The target is a type II toxin-antitoxin system RelE/ParE family toxin from Polaribacter.

Target sequence: MVTSISIVWSDKAKADLRYIHDRILDRTKSRNNAKNVKLDILHASKNIEFVEQYQVDEFLGKPFRRIIVRHFKLIYFVESKSSIIILEVFDSYRNPIEIRR

Starting nanobody, numbered sequentially rather than by an antibody scheme: QVQLQESGGGLVQAGGSLRVSCAASGRPVSSFSNAWFRQAPGKEREFLAAMLKSGKIYYGDSVRGRFTISRDYAKNSVDLQLDGLRPEDTAVYYCAALVSREDGGERSYSIYWGQGTQVTVSS

All structures here are predicted, and every verdict on binding is computed from them rather than measured.

## Round 1: Y109N

In the starting design, the first incumbent, CDR3 residue Y109 rests against target V8, S10 and I85. It also hydrogen-bonds to target E79 and, backbone to backbone, to D11. Is any binding penalty predicted for Y109N?

Result: Yes, a penalty. The mutant cannot be placed confidently on the target. Asparagine is probably too small to cover the nonpolar V8 and I85 while also reaching E79.

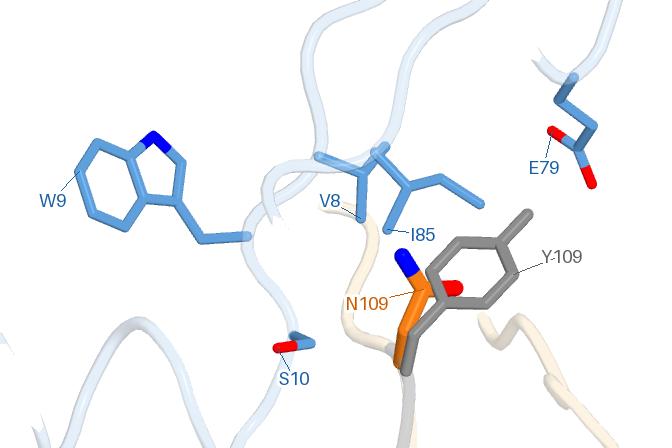
Y109N near target V8, S10, E79 and I85, with the old side chain in gray, the new one in orange and target residues in blue. Only one of the repeated predictions is pictured each time, with dashes for its possible hydrogen bonds; some don't hold up in repeat predictions, and the text doesn't count them.

## Round 2: R107Y

Binder R107, in CDR3, hydrogen-bonds to target S6 and lies against V8. What does R107Y do to the predicted affinity?

Result: It lowers it. No reliable bound structure emerges. Arginine's flexible stem and charged tip may suit this partly polar strand better than a rigid ring does.

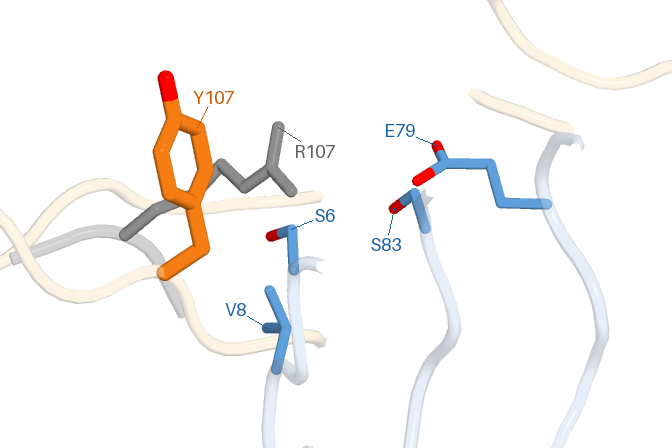
R107Y with target S6, V8, E79 and S83.

## Round 3: L52Y

In CDR2, L52 nestles against target F77 and E79. Is the L52Y variant expected to outperform the incumbent at binding?

Result: No, it underperforms. Its position on the target is uncertain, so the reason is a guess: tyrosine may be too bulky for a space that leucine already fills.

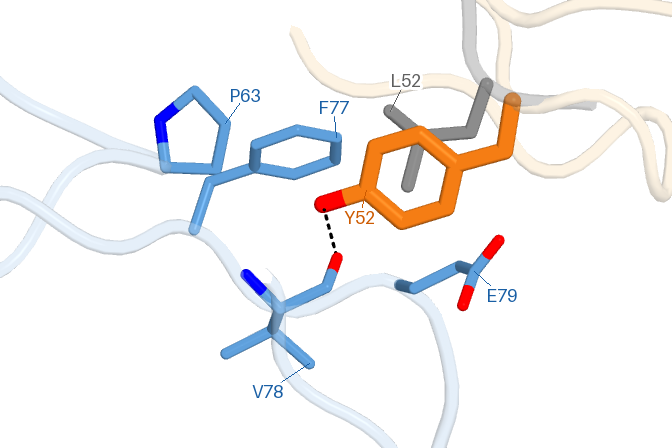
L52Y with target P63, F77, V78 and E79.

## Round 4: R101I

Binder R101, in CDR3, forms a salt bridge with D11 on a target helix. Would you expect R101I to make a stronger or weaker binder?

Result: Weaker, by prediction, and without a dependable binding arrangement. Isoleucine's side chain cannot hydrogen-bond, which probably deprives the aspartate of a polar partner.

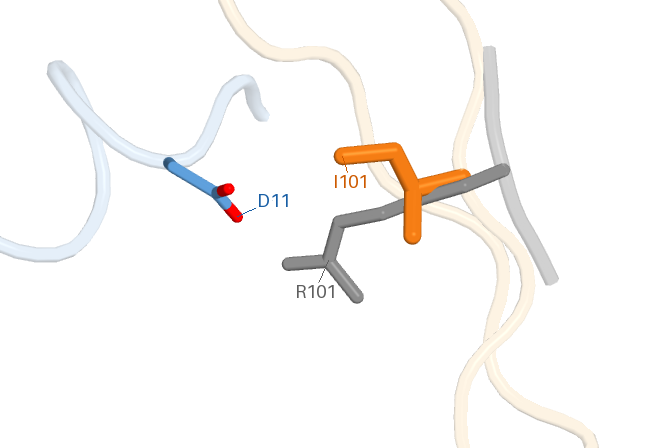
R101I beside target D11.

## Round 5: R101H

The incumbent still has the salt bridge between its R101 and target D11. In which direction is R101H predicted to shift affinity?

Result: Upward; affinity likely rises. H101 hydrogen-bonds to D11, and binder S108 gains hydrogen bonds to target K14 and the W9 backbone. Binder R45 also replaces Q39 in bonding to the backbone of the target's own R101. A compact polar ring may satisfy D11 while letting CDR3 settle closer, so a full salt bridge seems unnecessary. R101H joins the incumbent.

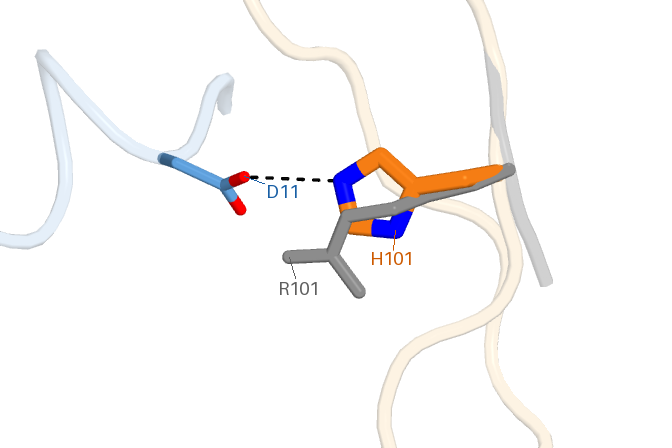
R101H beside target D11.

## Round 6: Y58W

CDR2 residue Y58 leans on K62 and P63 in a target loop. Does Y58W carry a predicted binding penalty?

Result: None, and no bonus either. W58 touches the same residues, while binder R45 loses its hydrogen bond to the backbone of target R101. Either aromatic ring seems able to cover the proline and the lysine's stem. The incumbent keeps Y58.

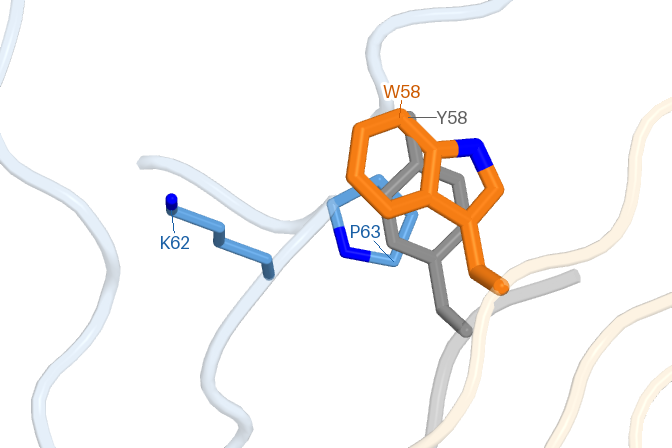
Y58W with target K62 and P63.

## Round 7: K56E

Binder K56, in CDR2, has no consistent contact with the target. What does K56E do to the computed affinity?

Result: It lowers it, and the complex can no longer be modelled with confidence. Direct contacts do not explain this. The charge reversal might alter longer-range electrostatics or the shape of the loop.

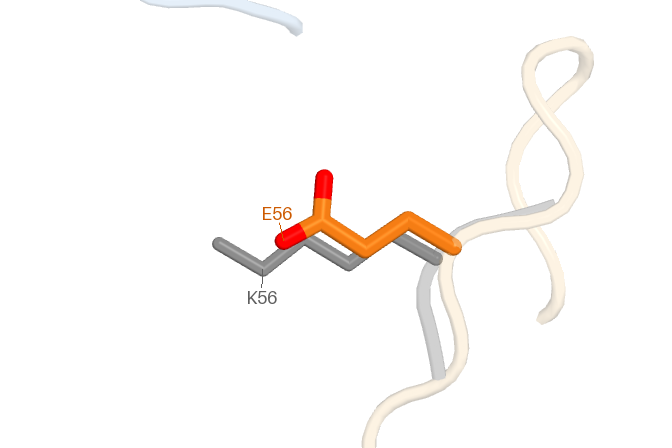
K56E, with no target residue close enough to be drawn.

## Round 8: S108Q

In CDR3, S108 hydrogen-bonds to target D11, K14 and the backbone of W9. Is S108Q predicted to bind better than the incumbent?

Result: No, it does worse. The prediction finds no convincing placement. Glutamine is polar too, but its extra length probably cannot fit where serine's short hydroxyl reaches these partners.

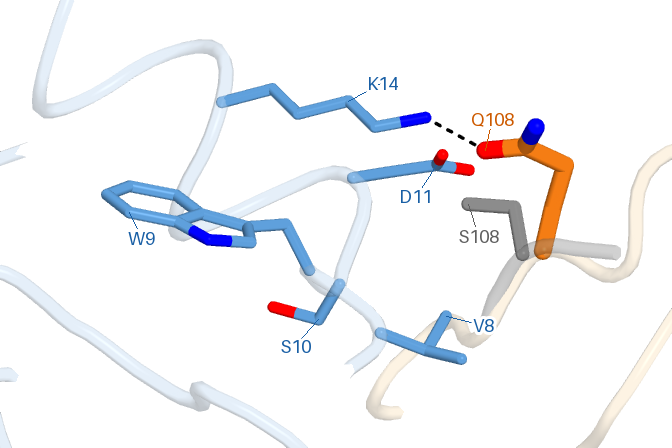
S108Q with target W9, S10, D11 and K14.

## Round 9: Y58R

The ring of binder Y58 still lies against target K62 and P63. With Y58R, would you expect stronger or weaker binding?

Result: Much weaker, in the prediction. No trustworthy bound structure is found. Arginine gives up the aromatic face over P63 and brings positive charge near K62, and both changes plausibly hurt.

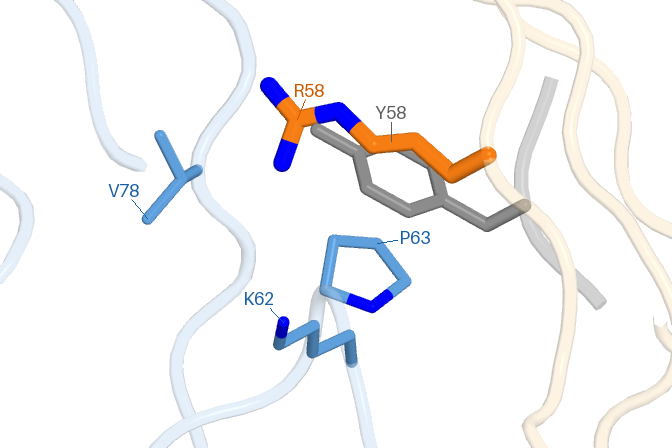
Y58R with target K62, P63 and V78.

## Round 10: S33G

S33, in CDR1, only grazes target F77. Predict which way S33G moves affinity.

Result: Downward; affinity likely drops. G33 makes no lasting contact. Binder Y58 leaves target K62 and L98 leaves target L87, although Y58 gains a hydrogen bond to the V78 backbone and R107 a salt bridge with E79. Removing the side chain may loosen CDR1 and leave F77 less covered.

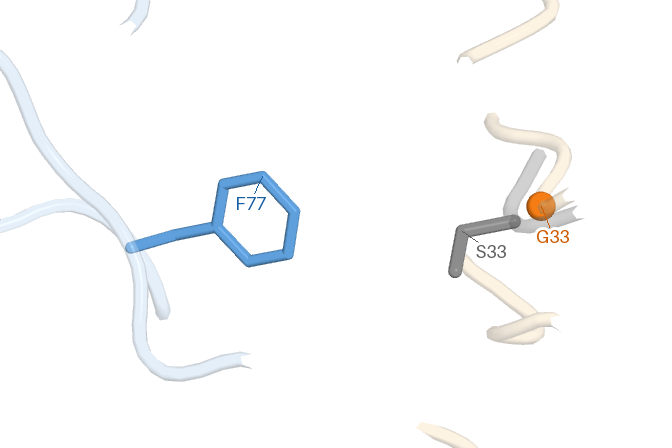
S33G beside target F77.

## Round 11: S33H

Binder S33 remains at the edge of target F77, just brushing it. Is a binding penalty predicted for S33H?

Result: None; it is a bonus. H33 sits against target F77 and E79 and hydrogen-bonds to E79. Binder R107 gains a salt bridge with E79, while Y58 loses touch with K62. Those side effects also accompanied glycine, so the gain likely comes from histidine itself, whose polar ring suits a neighboring aromatic and acid. The incumbent is now S33H + R101H.

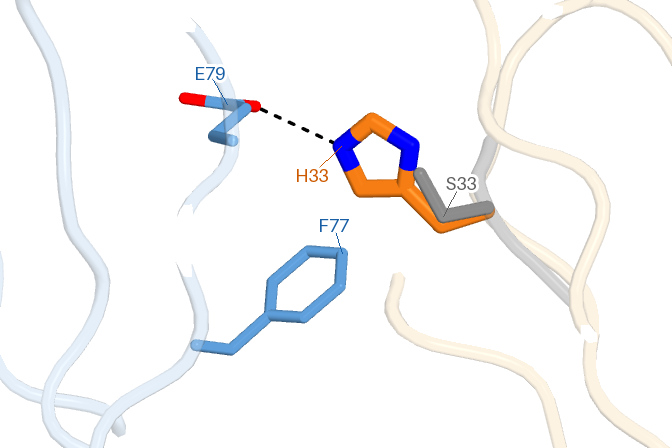
S33H with target F77 and E79.

## Round 12: Y109H

Binder Y109 covers target V8, S10 and I85, bonds to the D11 backbone through its own, and hydrogen-bonds to E79. What does Y109H do to the modelled affinity?

Result: It lowers it sharply. H109 keeps the packing and the backbone bond but loses the bond to E79. Binder H101 also lets go of target D11, and F47 of P63. Binder Y58 regains K62 and D103 moves away from the like-charged D11, evidently without compensating. Together with Y109N, this suggests that the position needs tyrosine's full reach.

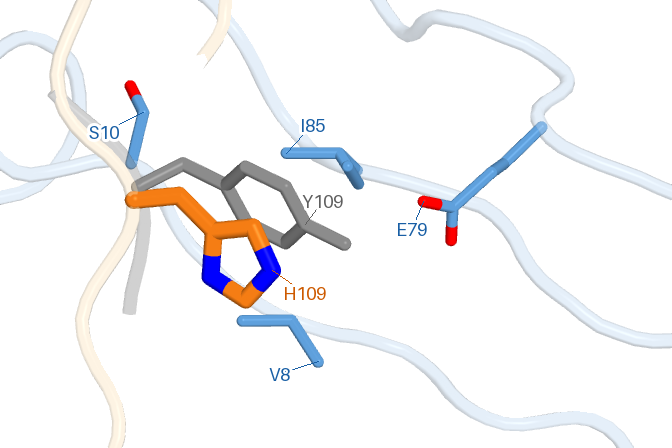
Y109H with target V8, S10, E79 and I85.

## Round 13: S108K

The hydroxyl-bearing binder S108 is hydrogen-bonded to target D11, K14 and the W9 backbone. Is the S108K variant expected to outperform the incumbent?

Result: No, it underperforms. K108 loses those bonds and puts its positive charge near target K14. Binder H101 loses its bond to D11, though the unfavorable approach of binder D103 to D11 also disappears. As with glutamine, length is a likely problem, here compounded by repulsion.

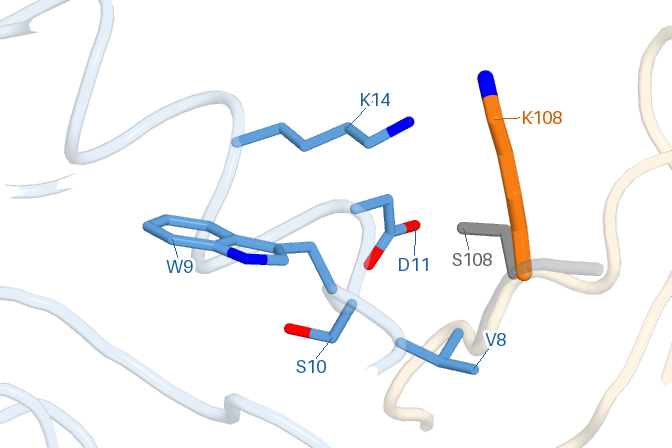
S108K with target W9, S10, D11 and K14.

## Round 14: L98V

CDR3 residue L98 fits against a hydrophobic patch formed by target F77, I85 and L87. Would you call L98V a stronger or weaker predicted binder?

Result: Weaker. V98 reaches only F77, and binder R107 loses its salt bridge with E79. Binder I111 picks up target L87 and Y58 picks up K62, but valine, a carbon shorter than leucine, probably leaves the patch underfilled.

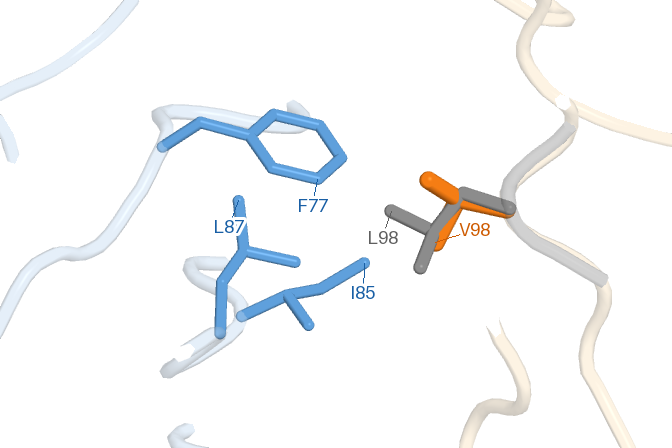
L98V with target F77, I85 and L87.

## Round 15: R107Y

In the current incumbent, binder R107 forms a salt bridge with target E79. In which direction is R107Y expected to shift affinity in this setting?

Result: Downward; affinity likely drops. Y107 rests on target V8 and binder Y58 regains K62, but the salt bridge is gone. Tyrosine has now lost in both backgrounds, suggesting that it cannot replace arginine's flexible polar reach toward S6 or E79.

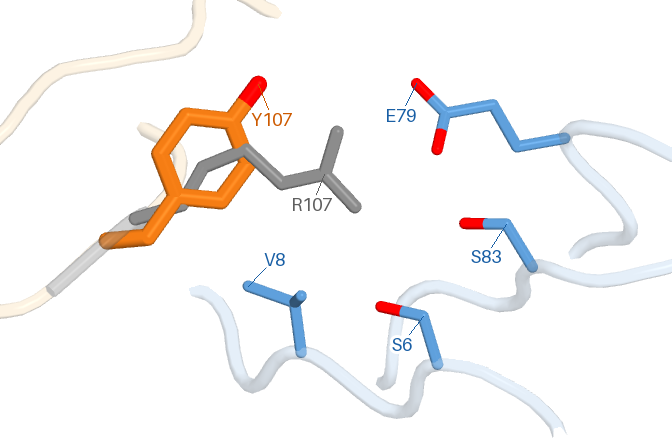
R107Y with target S6, V8, E79 and S83.

## Round 16: Y58W

With H33 in place, binder Y58 touches target P63 but not K62. Is any binding penalty predicted for Y58W here?

Result: None; this time it is a bonus. W58 spans both K62 and P63, and binder R107 gains contact with V8. Binder E44 loses a salt bridge to target R100, and R45 a backbone hydrogen bond to the same residue.

The larger ring may restore coverage that tyrosine still provided in round 6, when this mutation was neutral. That is probably only part of the explanation, since several weaker variants also regained K62. Y58W joins the incumbent.

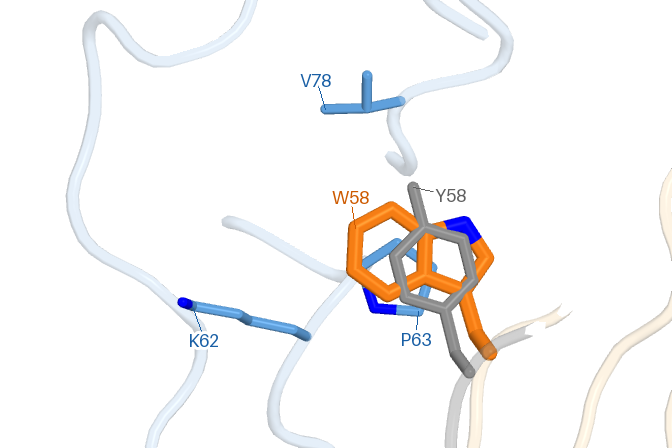
Y58W with target K62, P63 and V78.

## The overall best design

The best design carries S33H + Y58W + R101H. It is predicted to bind far better than the starting nanobody, with moderate confidence in the modelled interface.

Final sequence: QVQLQESGGGLVQAGGSLRVSCAASGRPVSSFHNAWFRQAPGKEREFLAAMLKSGKIWYGDSVRGRFTISRDYAKNSVDLQLDGLRPEDTAVYYCAALVSHEDGGERSYSIYWGQGTQVTVSS

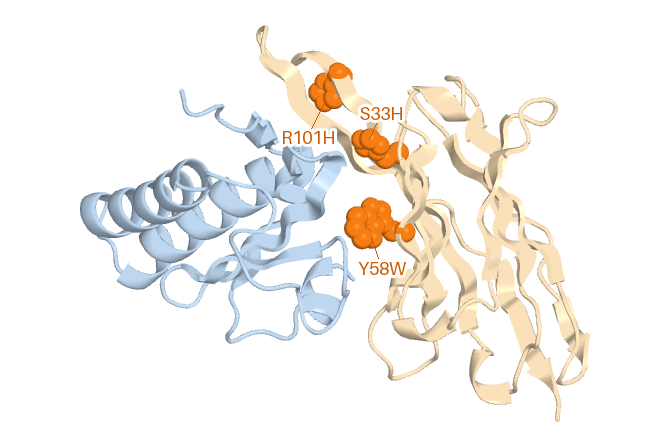
The whole final complex, with the target in pale blue, the binder in pale orange and the side chains that differ from the start as orange spheres.

## What this target wants

The predictions favor a CDR3 that follows the target from S6 to K14 with well-sized polar side chains. Binder position 109 prefers tyrosine, which covers V8 and I85 and reaches E79. Position 108 prefers a small serine among W9, D11 and K14. At 101, histidine serves D11 better than arginine, while at 107 arginine beats tyrosine.

On the target strands bearing F77, E79, I85 and L87, the models favor leucine at binder positions 52 and 98, and at 33 a histidine that both touches F77 and bonds to E79. The target loop at K62 and P63 suits an aromatic at binder position 58, with tryptophan ahead once H33 is present.

The predictions argue against shortening binder residues 33, 98 or 109, enlarging 52 or 108, and putting a purely nonpolar side chain at 101. They also disfavor positive charge at 58 or 108, next to the target's lysines, and glutamate at 56, even though that position makes no steady contact.